The target was DNA-3-methyladenine glycosylase from Kocuria.

Target sequence: MPTAEAAHCSSDAPSCTDRPRADPSVLLSPVLCADGRLRCPWALSTPDVLDDHDTSWGIRPQLRSEWFRALSLEILQAGLAPGASVSRLPALEEVFSCFDPRIVAGLDDDAVDELLLDRRLIRNRAKLTAVVVAARAVRSWSGEDWQRELEPAEGTDHVQAVAGRLREHGLVHAGPGTIARLLARTGMTPGHLDGCFRC

Starting minibinder: GDDEDDDEEDYEEDEYDRDEQVFFELFMMLMFLPGGSLSEDTLDEFEYEIAELFGDDEEVLEFIEEFIEMLREKIRRR

A model of the two together, with the target as the first chain:
Amino acid sequence: MPTAEAAHCSSDAPSCTDRPRADPSVLLSPVLCADGRLRCPWALSTPDVLDDHDTSWGIRPQLRSEWFRALSLEILQAGLAPGASVSRLPALEEVFSCFDPRIVAGLDDDAVDELLLDRRLIRNRAKLTAVVVAARAVRSWSGEDWQRELEPAEGTDHVQAVAGRLREHGLVHAGPGTIARLLARTGMTPGHLDGCFRC
Amino acid sequence: GDDEDDDEEDYEEDEYDRDEQVFFELFMMLMFLPGGSLSEDTLDEFEYEIAELFGDDEEVLEFIEEFIEMLREKIRRR
Repeated sequence: MPTAEAAHCSSDAPSCTDRPRADPSVLLSPVLCADGRLRCPWALSTPDVLDDHDTSWGIRPQLRSEWFRALSLEILQAGLAPGASVSRLPALEEVFSCFDPRIVAGLDDDAVDELLLDRRLIRNRAKLTAVVVAARAVRSWSGEDWQRELEPAEGTDHVQAVAGRLREHGLVHAGPGTIARLLARTGMTPGHLDGCFRC
Repeated sequence: GDDEDDDEEDYEEDEYDRDEQVFFELFMMLMFLPGGSLSEDTLDEFEYEIAELFGDDEEVLEFIEEFIEMLREKIRRR
């Protein structure tokens, strides 16, 4: 995997359409970084992604606000460049009251309208509304509830099990990619490749 | 346009970040395969989600489809 600079922004770098197409095993190998550490290849995308990878990604939350923050970040991240949600975390902490789900659950359409005027945020109504709906679904969850609801289930895959439980609580806006990222971010599934220094 | 065009109109983002977006989404799915529980139904839903997110570049979609098919073959061999 080329560096983020080489893959992304060399003035003459090939586009994704020029990439070799048939060998996904390249995606499974950690890369040796300048500091001597092996990391997941995606960690090198931006400085914010690197910091998130090294300090937060794959670590099991302890507090209900940390769990809700993880879900919120992944709802907002869907379809965006790596680091889009984490790079905005200071603003998100401010506007979502440090991700207290009981406070966020109280936000109404007028509050979402005001959030859409804030240039520091991901200004997508559907995503901001999905965070509020998620808060309403999870506002009473303890850390033990979070862990139970995100656990695998016998006889179904982990993503489908979590999707089903979230739907039962009224949260229907998280696609399988969002759920996969949530599970990895919170350490409910392996968040780092074998060989990554954070593994 | 599709739903992703509407989302992009709401964001200040660099169009060149699409390769990193694609890579990140695919890498997250790979992380589940060593653990063994990813189903074809989940891959079908993910493929639909990816097509919604990236449907404006046929060469990127072809790459994604080849990648998803590789994941399906791994699931079928388990």

Every structure and binding outcome here came from computation, and none was measured.

Once E25D+F46H+E66Q was made, the binder was predicted to grip the target far more loosely than the starting design did. Binder E25 had formed a salt bridge with target R181, binder F46 had rested on target G177, and binder E66 had made no lasting contact. The mutant could not be placed reliably, so no single substitution could be blamed, and the starting design remained the running best.

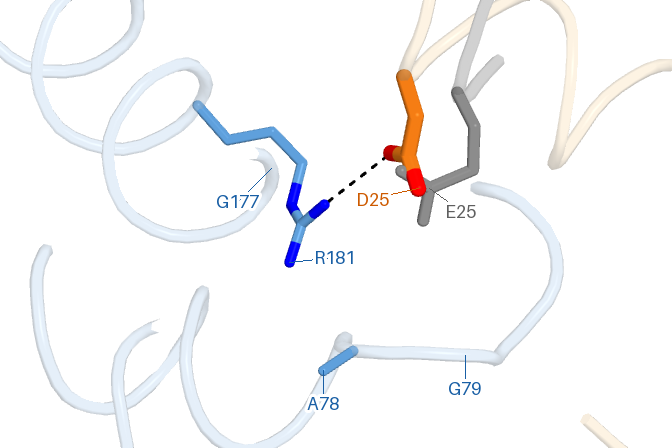
E25D near target G79, G177 and R181, with the old side chain gray, the new one orange and target residues blue. Throughout, dashed lines are the polar contacts of just the one model drawn; the text counts only contacts that most of the models share.

Predicted binding strength for F24H+F27Y+F32L was higher than for the running best. All of these sat in the binder's second helix. Position 24 went from packing against target W42, P82 and R181 to grazing R181. The new tyrosine kept target L27, W42 and L193 but left C40, and the smaller leucine kept only target T189. Each position had lost contacts, so packing did not explain the gain. All three substitutions were carried forward.

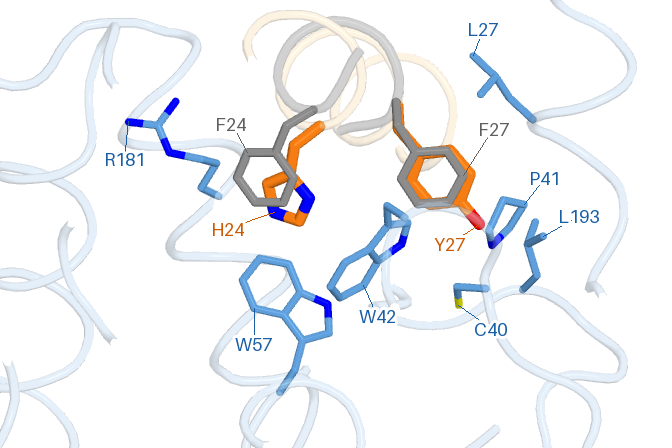
F27Y and F24H among target L27, W42, W57, R181 and L193.

With E25Y+L38I in place, the binder appeared in the model to underperform the running best by a wide margin. Binder E25 had paired with target R181 and hydrogen-bonded to the backbone of target G79, while binder L38, in a loop, had only brushed target D157. No trustworthy pose emerged, and we dropped the pair. Tyrosine lacks the negative charge that complements arginine, which made it the likelier culprit.

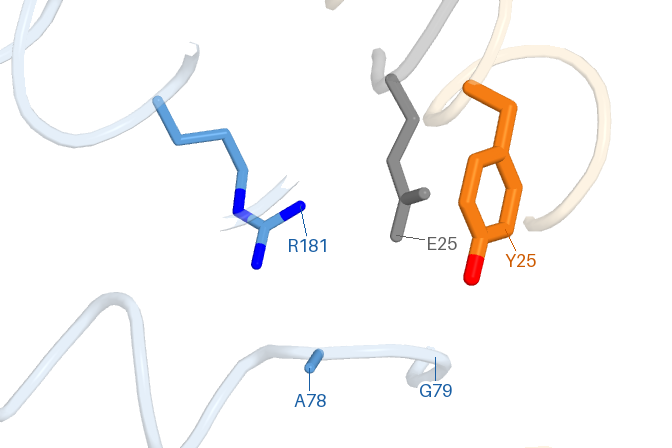
E25Y beside target A78, G79 and R181.

The Y11M+E20I+S39N mutant was set against the running best, and its computed binding was far inferior. The binder shifted on the target. Its new M11 reached target R88, but position 20 left target P82, and loop position 39 lost its hydrogen bonds to target D157. Binder E25 also lost its salt bridge. Giving up these polar anchors plausibly outweighed the new packing, and the mutant was discarded.

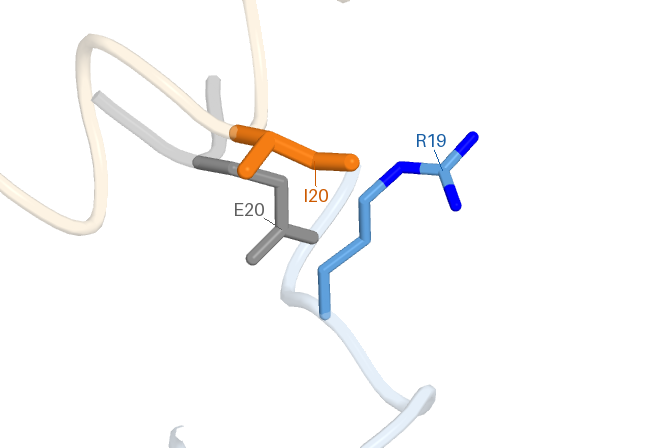
E20I near target R19, with the earlier binder laid onto the new pose.

Once D3F+L30H+R78Q was made, the binder was expected to hold the target more tightly than the running best did. Binder positions 3 and 78, near the chain ends, had no stable contact before or after, and H30 lay against target L28 just as leucine had. Binder F23, F63 and M70 picked up target P41, L27 and L28 respectively, while binder Y27 lost target L27. The benefit may therefore have been indirect. This became the running best.

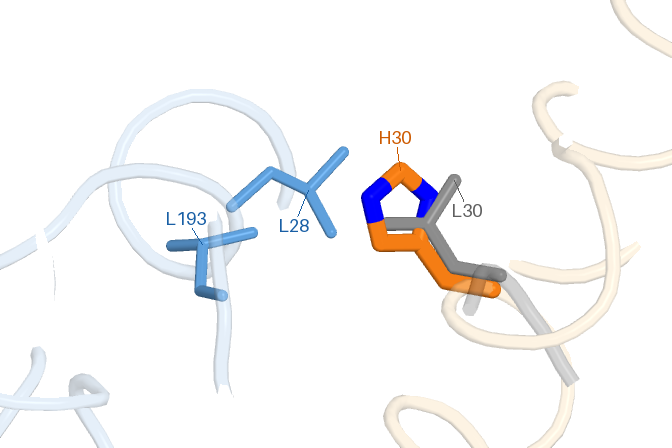
L30H next to target L28 and L193.

Binding strength for E25D+M28I came out higher in the prediction than for the running best. In the binder's second helix, the shorter D25 kept the salt bridge to target R181 and now packed against it too. Branched I28 gave up target W42, kept W57 and R181, and added A180 and A184, suggesting that a compact hydrophobe suited this stretch of target helix. Binder D14 also gained a salt bridge to target R88 and a backbone hydrogen bond with target A81. We kept both substitutions. Evidently aspartate could work at 25, so the first mutant's trouble probably lay in its other substitutions or its background.

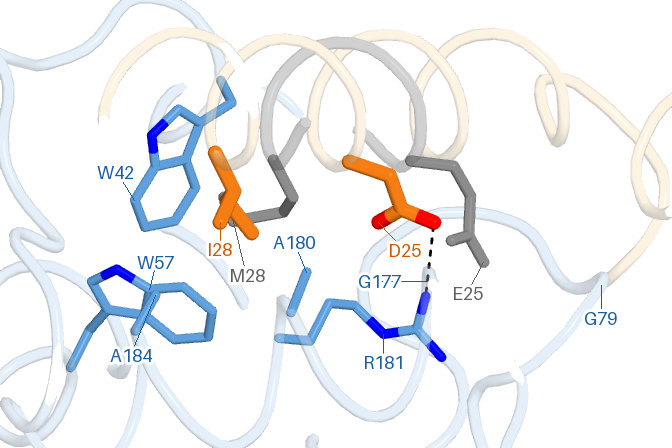
M28I and E25D with target W42, W57, A180, R181 and A184.

With D7W+L38R+E45T in place, the modelled binder fell far short of the running best. Binder D7 had lain against target R123, while binder L38 had skimmed target D157, and binder E45 target Q160 and P176. No dependable pose remained, and those light contacts hardly explained so large a loss. Both mutants that replaced L38 had now fared this way, though each carried other changes. Nothing was retained.

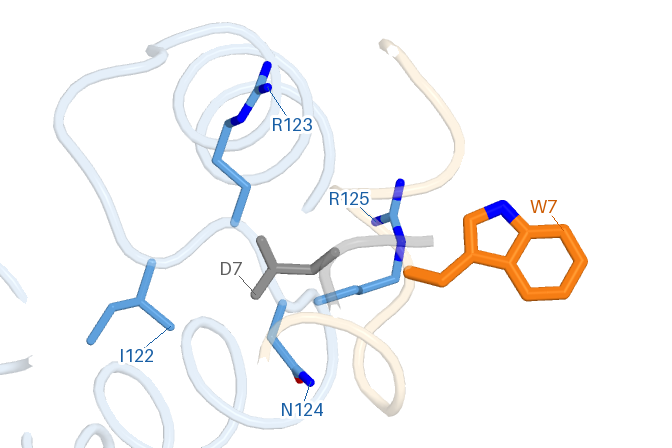
D7W near target I122, R123 and N124, with the mutant laid onto the earlier design's pose.

When D17A+R18E was compared with the running best, its predicted binding was inferior. Binder R18, early in the second helix, had hydrogen-bonded to the backbone of target G79 and packed along G79 and L80. Glutamate, whose charged side chain cannot donate such a bond, touched only target A81. Binder A17 made its own backbone bond with target G79, but that apparently did not compensate, and we set the pair aside.

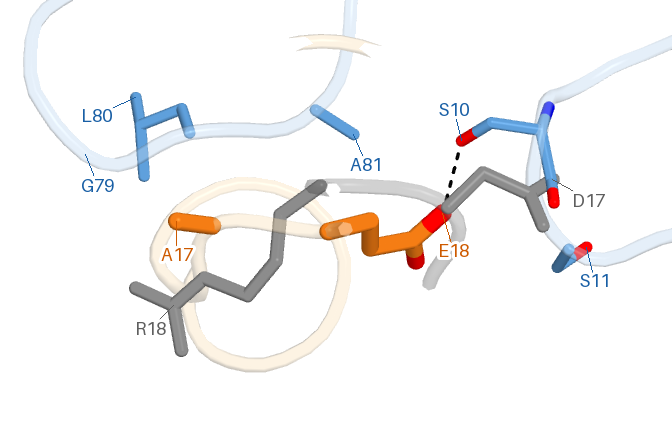
R18E and D17A beside target G79, L80 and A81.

Once D5N+D17G+F46Y was made, the binder was predicted to grip more tightly than the running best did. Binder position 5 stayed clear of the target, and G17 grazed target A81 and P82 as aspartate had. Y46, in the third helix, covered target P176 and G177 just like phenylalanine, as a flat ring can on proline and glycine. Binder E49 gained target P176 as binder M29 lost it, and binder F63 gained target P24. These small shifts left the cause unclear, but all three substitutions went forward.

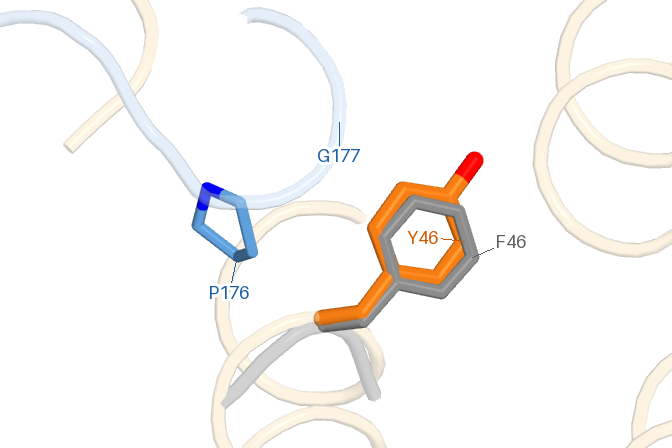
F46Y over target P176 and G177.

Computed binding strength for D7N+S37L was level with the running best. Binder N7 picked up target R123. In the loop after the binder's second helix, L37 kept serine's hydrogen bond with target H158. That bond joined backbone to backbone, which probably explained the indifference to the side chain. The running best stood.

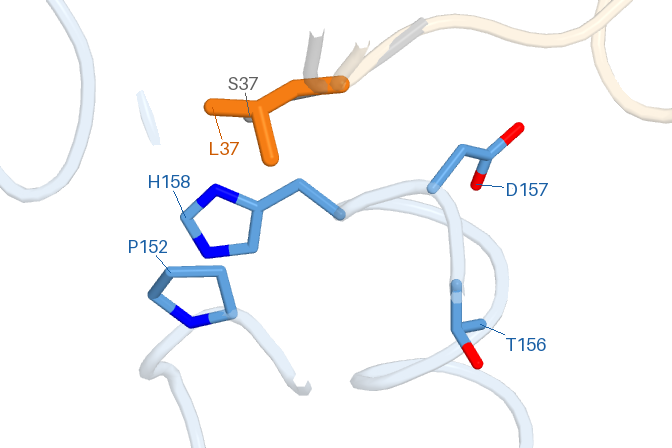
S37L near target T156, D157 and H158.

With Y16E+G36K+L71F in place, the binder appeared to underperform the running best in the model. Binder position 16 only skimmed target A81 in either form, and positions 36 and 71 made no persistent contact. The losses lay elsewhere: binder R18's hydrogen bond to target G79, binder E49's contact with target P176, and binder F63's with target L27. The effect seemed indirect, and we kept none of these substitutions.

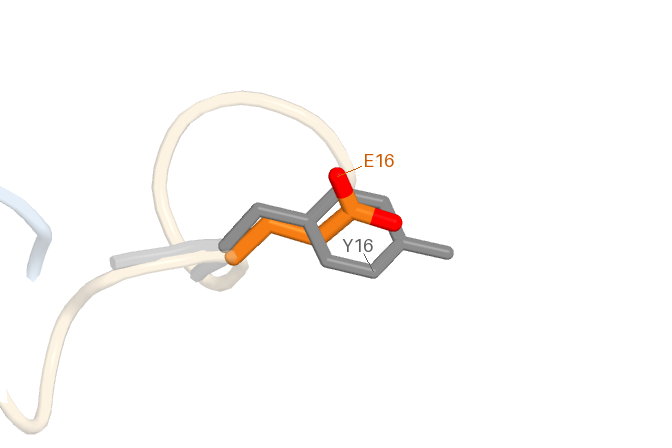
Y16E, with no target residue close enough to be drawn.

The Y11E+D14S+M29I mutant was weighed against the running best, and its expected binding was inferior. In the binder's first helix, E11 gained packing on target L80 and a hydrogen bond to target N124. S14 kept the backbone bond with target A81 but lost target A84 and the salt bridge to R88, while binder I29 loosened its contact with target A180. Losing the charge pair was a plausible cause, and the mutant was dropped.

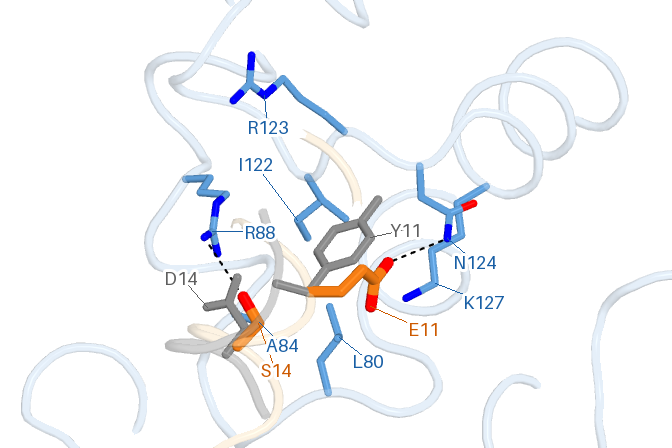
D14S and Y11E among target L80, A84, R88 and N124.

Once G1A+E45Y+E59D was made, the binder was predicted to grip about as tightly as the running best did. Its first residue stayed out of contact, and position 59 traded a slight touch on target T17 and P20 for one on R21. Binder Y45 lost glutamate's hydrogen bond to target Q160, but binder S39 formed one instead, perhaps making up the difference. The running best was unchanged.

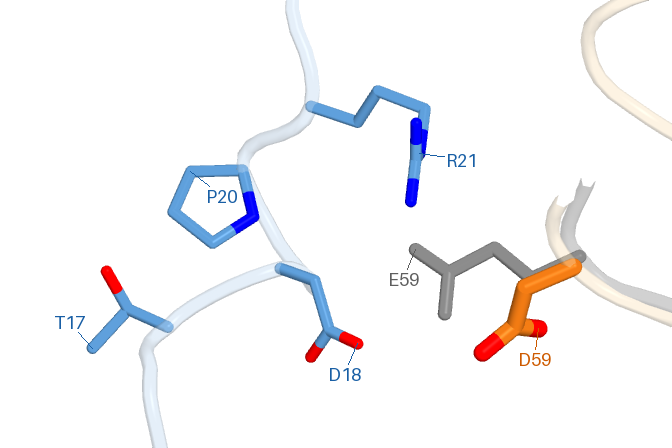
E59D near target T17, P20 and R21.

Modelled binding strength for E9T+L53F seemed level with the running best. Binder position 9 never settled against the target, and F53, in the third helix, met target G79 as leucine had. The bigger ring found no further partner, and contacts gained elsewhere, including a hydrogen bond from binder H24 to target W42, brought no evident benefit. We did not adopt the pair.

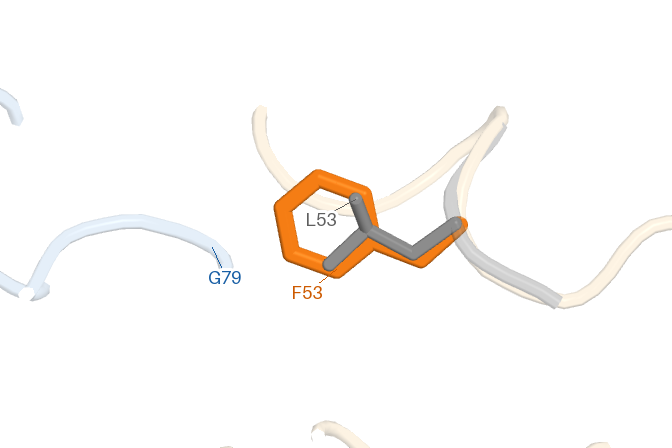
L53F beside target G79.

With F3N+Y27H in place, the binder appeared to match the running best in predicted binding. Binder position 3 remained out of contact. H27 lost tyrosine's contact with target C40 and its hydrogen bond to the backbone of target L193, yet still packed against target L28, W42 and L193 and hydrogen-bonded to W42. A smaller polar ring seemed sufficient, though we kept tyrosine and the running best.

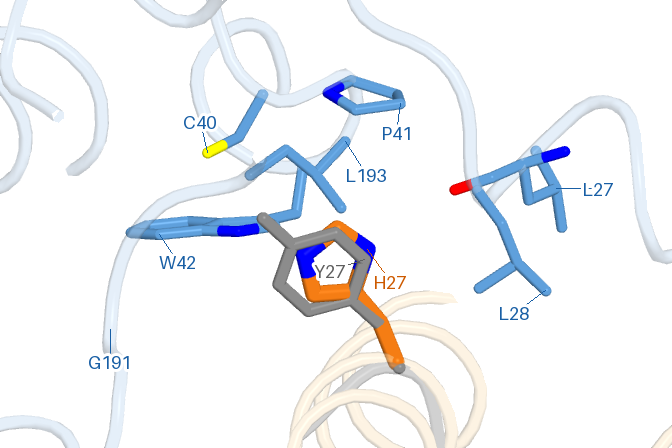
Y27H among target L28, C40, W42 and L193.

The D6F+F63M+F67Y mutant was set against the running best, and its computed binding was indistinguishable. Binder position 6 made no lasting contact either way. In the fourth helix, M63 lost phenylalanine's packing on target D23, P24 and L27, while Y67 kept target P24 and L27 but left L28. This patch apparently tolerated thinner coverage, and the substitutions were not kept.

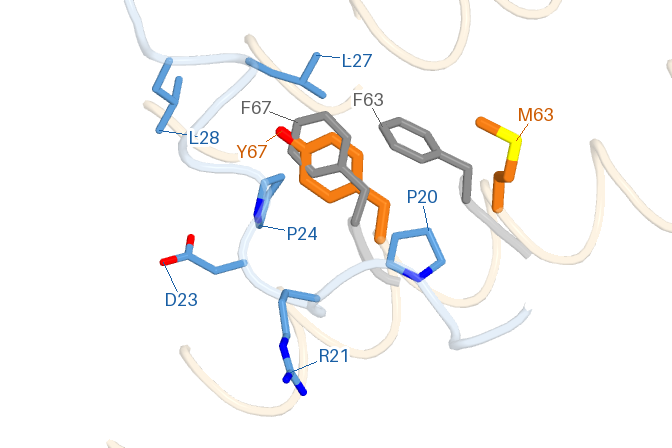
F63M and F67Y facing target D23, P24, L27 and L28.

The overall best was thus the design reached with D5N+D17G+F46Y, which also carried F24H+F27Y+F32L, D3F+L30H+R78Q and E25D+M28I. It had a confidently modelled interface and was predicted to bind far better than the starting design.

Final sequence: GDFENDDEEDYEEDEYGRDEQVFHDLYIMHMLLPGGSLSEDTLDEYEYEIAELFGDDEEVLEFIEEFIEMLREKIRRQ

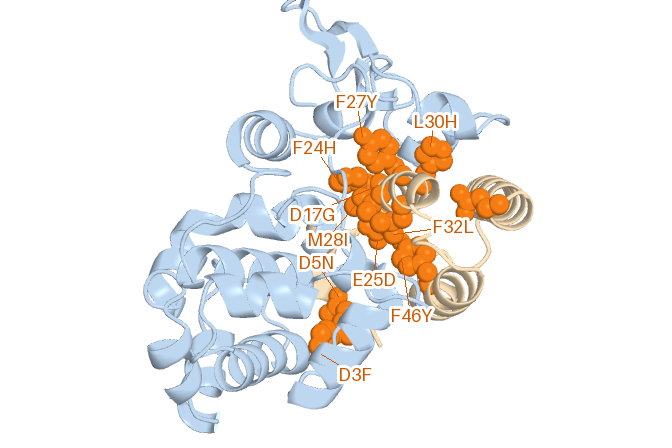
The whole final complex, with the target pale blue, the binder pale orange and side chains that differ from the start as orange spheres.

So what did this target want? Because substitutions came in groups, the answer was an inference. The predictions favored a second helix carrying an acid at binder position 25 for target R181, a compact hydrophobe at 28 for target W57, A180 and A184, and polar rings at 24 and 27 against target W42. Around that core, they favored binder D14 opposite target R88, binder R18 at the backbone of target G79, and small hydroxyl side chains at binder 39 and 42 for target D157. Tyrosine or phenylalanine at binder 46 covered target P176 and G177, and the fourth helix supplied hydrophobic cover for target P24, L27 and L28, with some room for variation.

The predictions disfavored mutants that removed the charge at binder 14 or 25, reversed it at 18, or replaced E20 and S39 together. Replacing binder L38 or putting histidine at 46 also warranted caution, while extra bulk at binder 37 or 53 brought no predicted gain.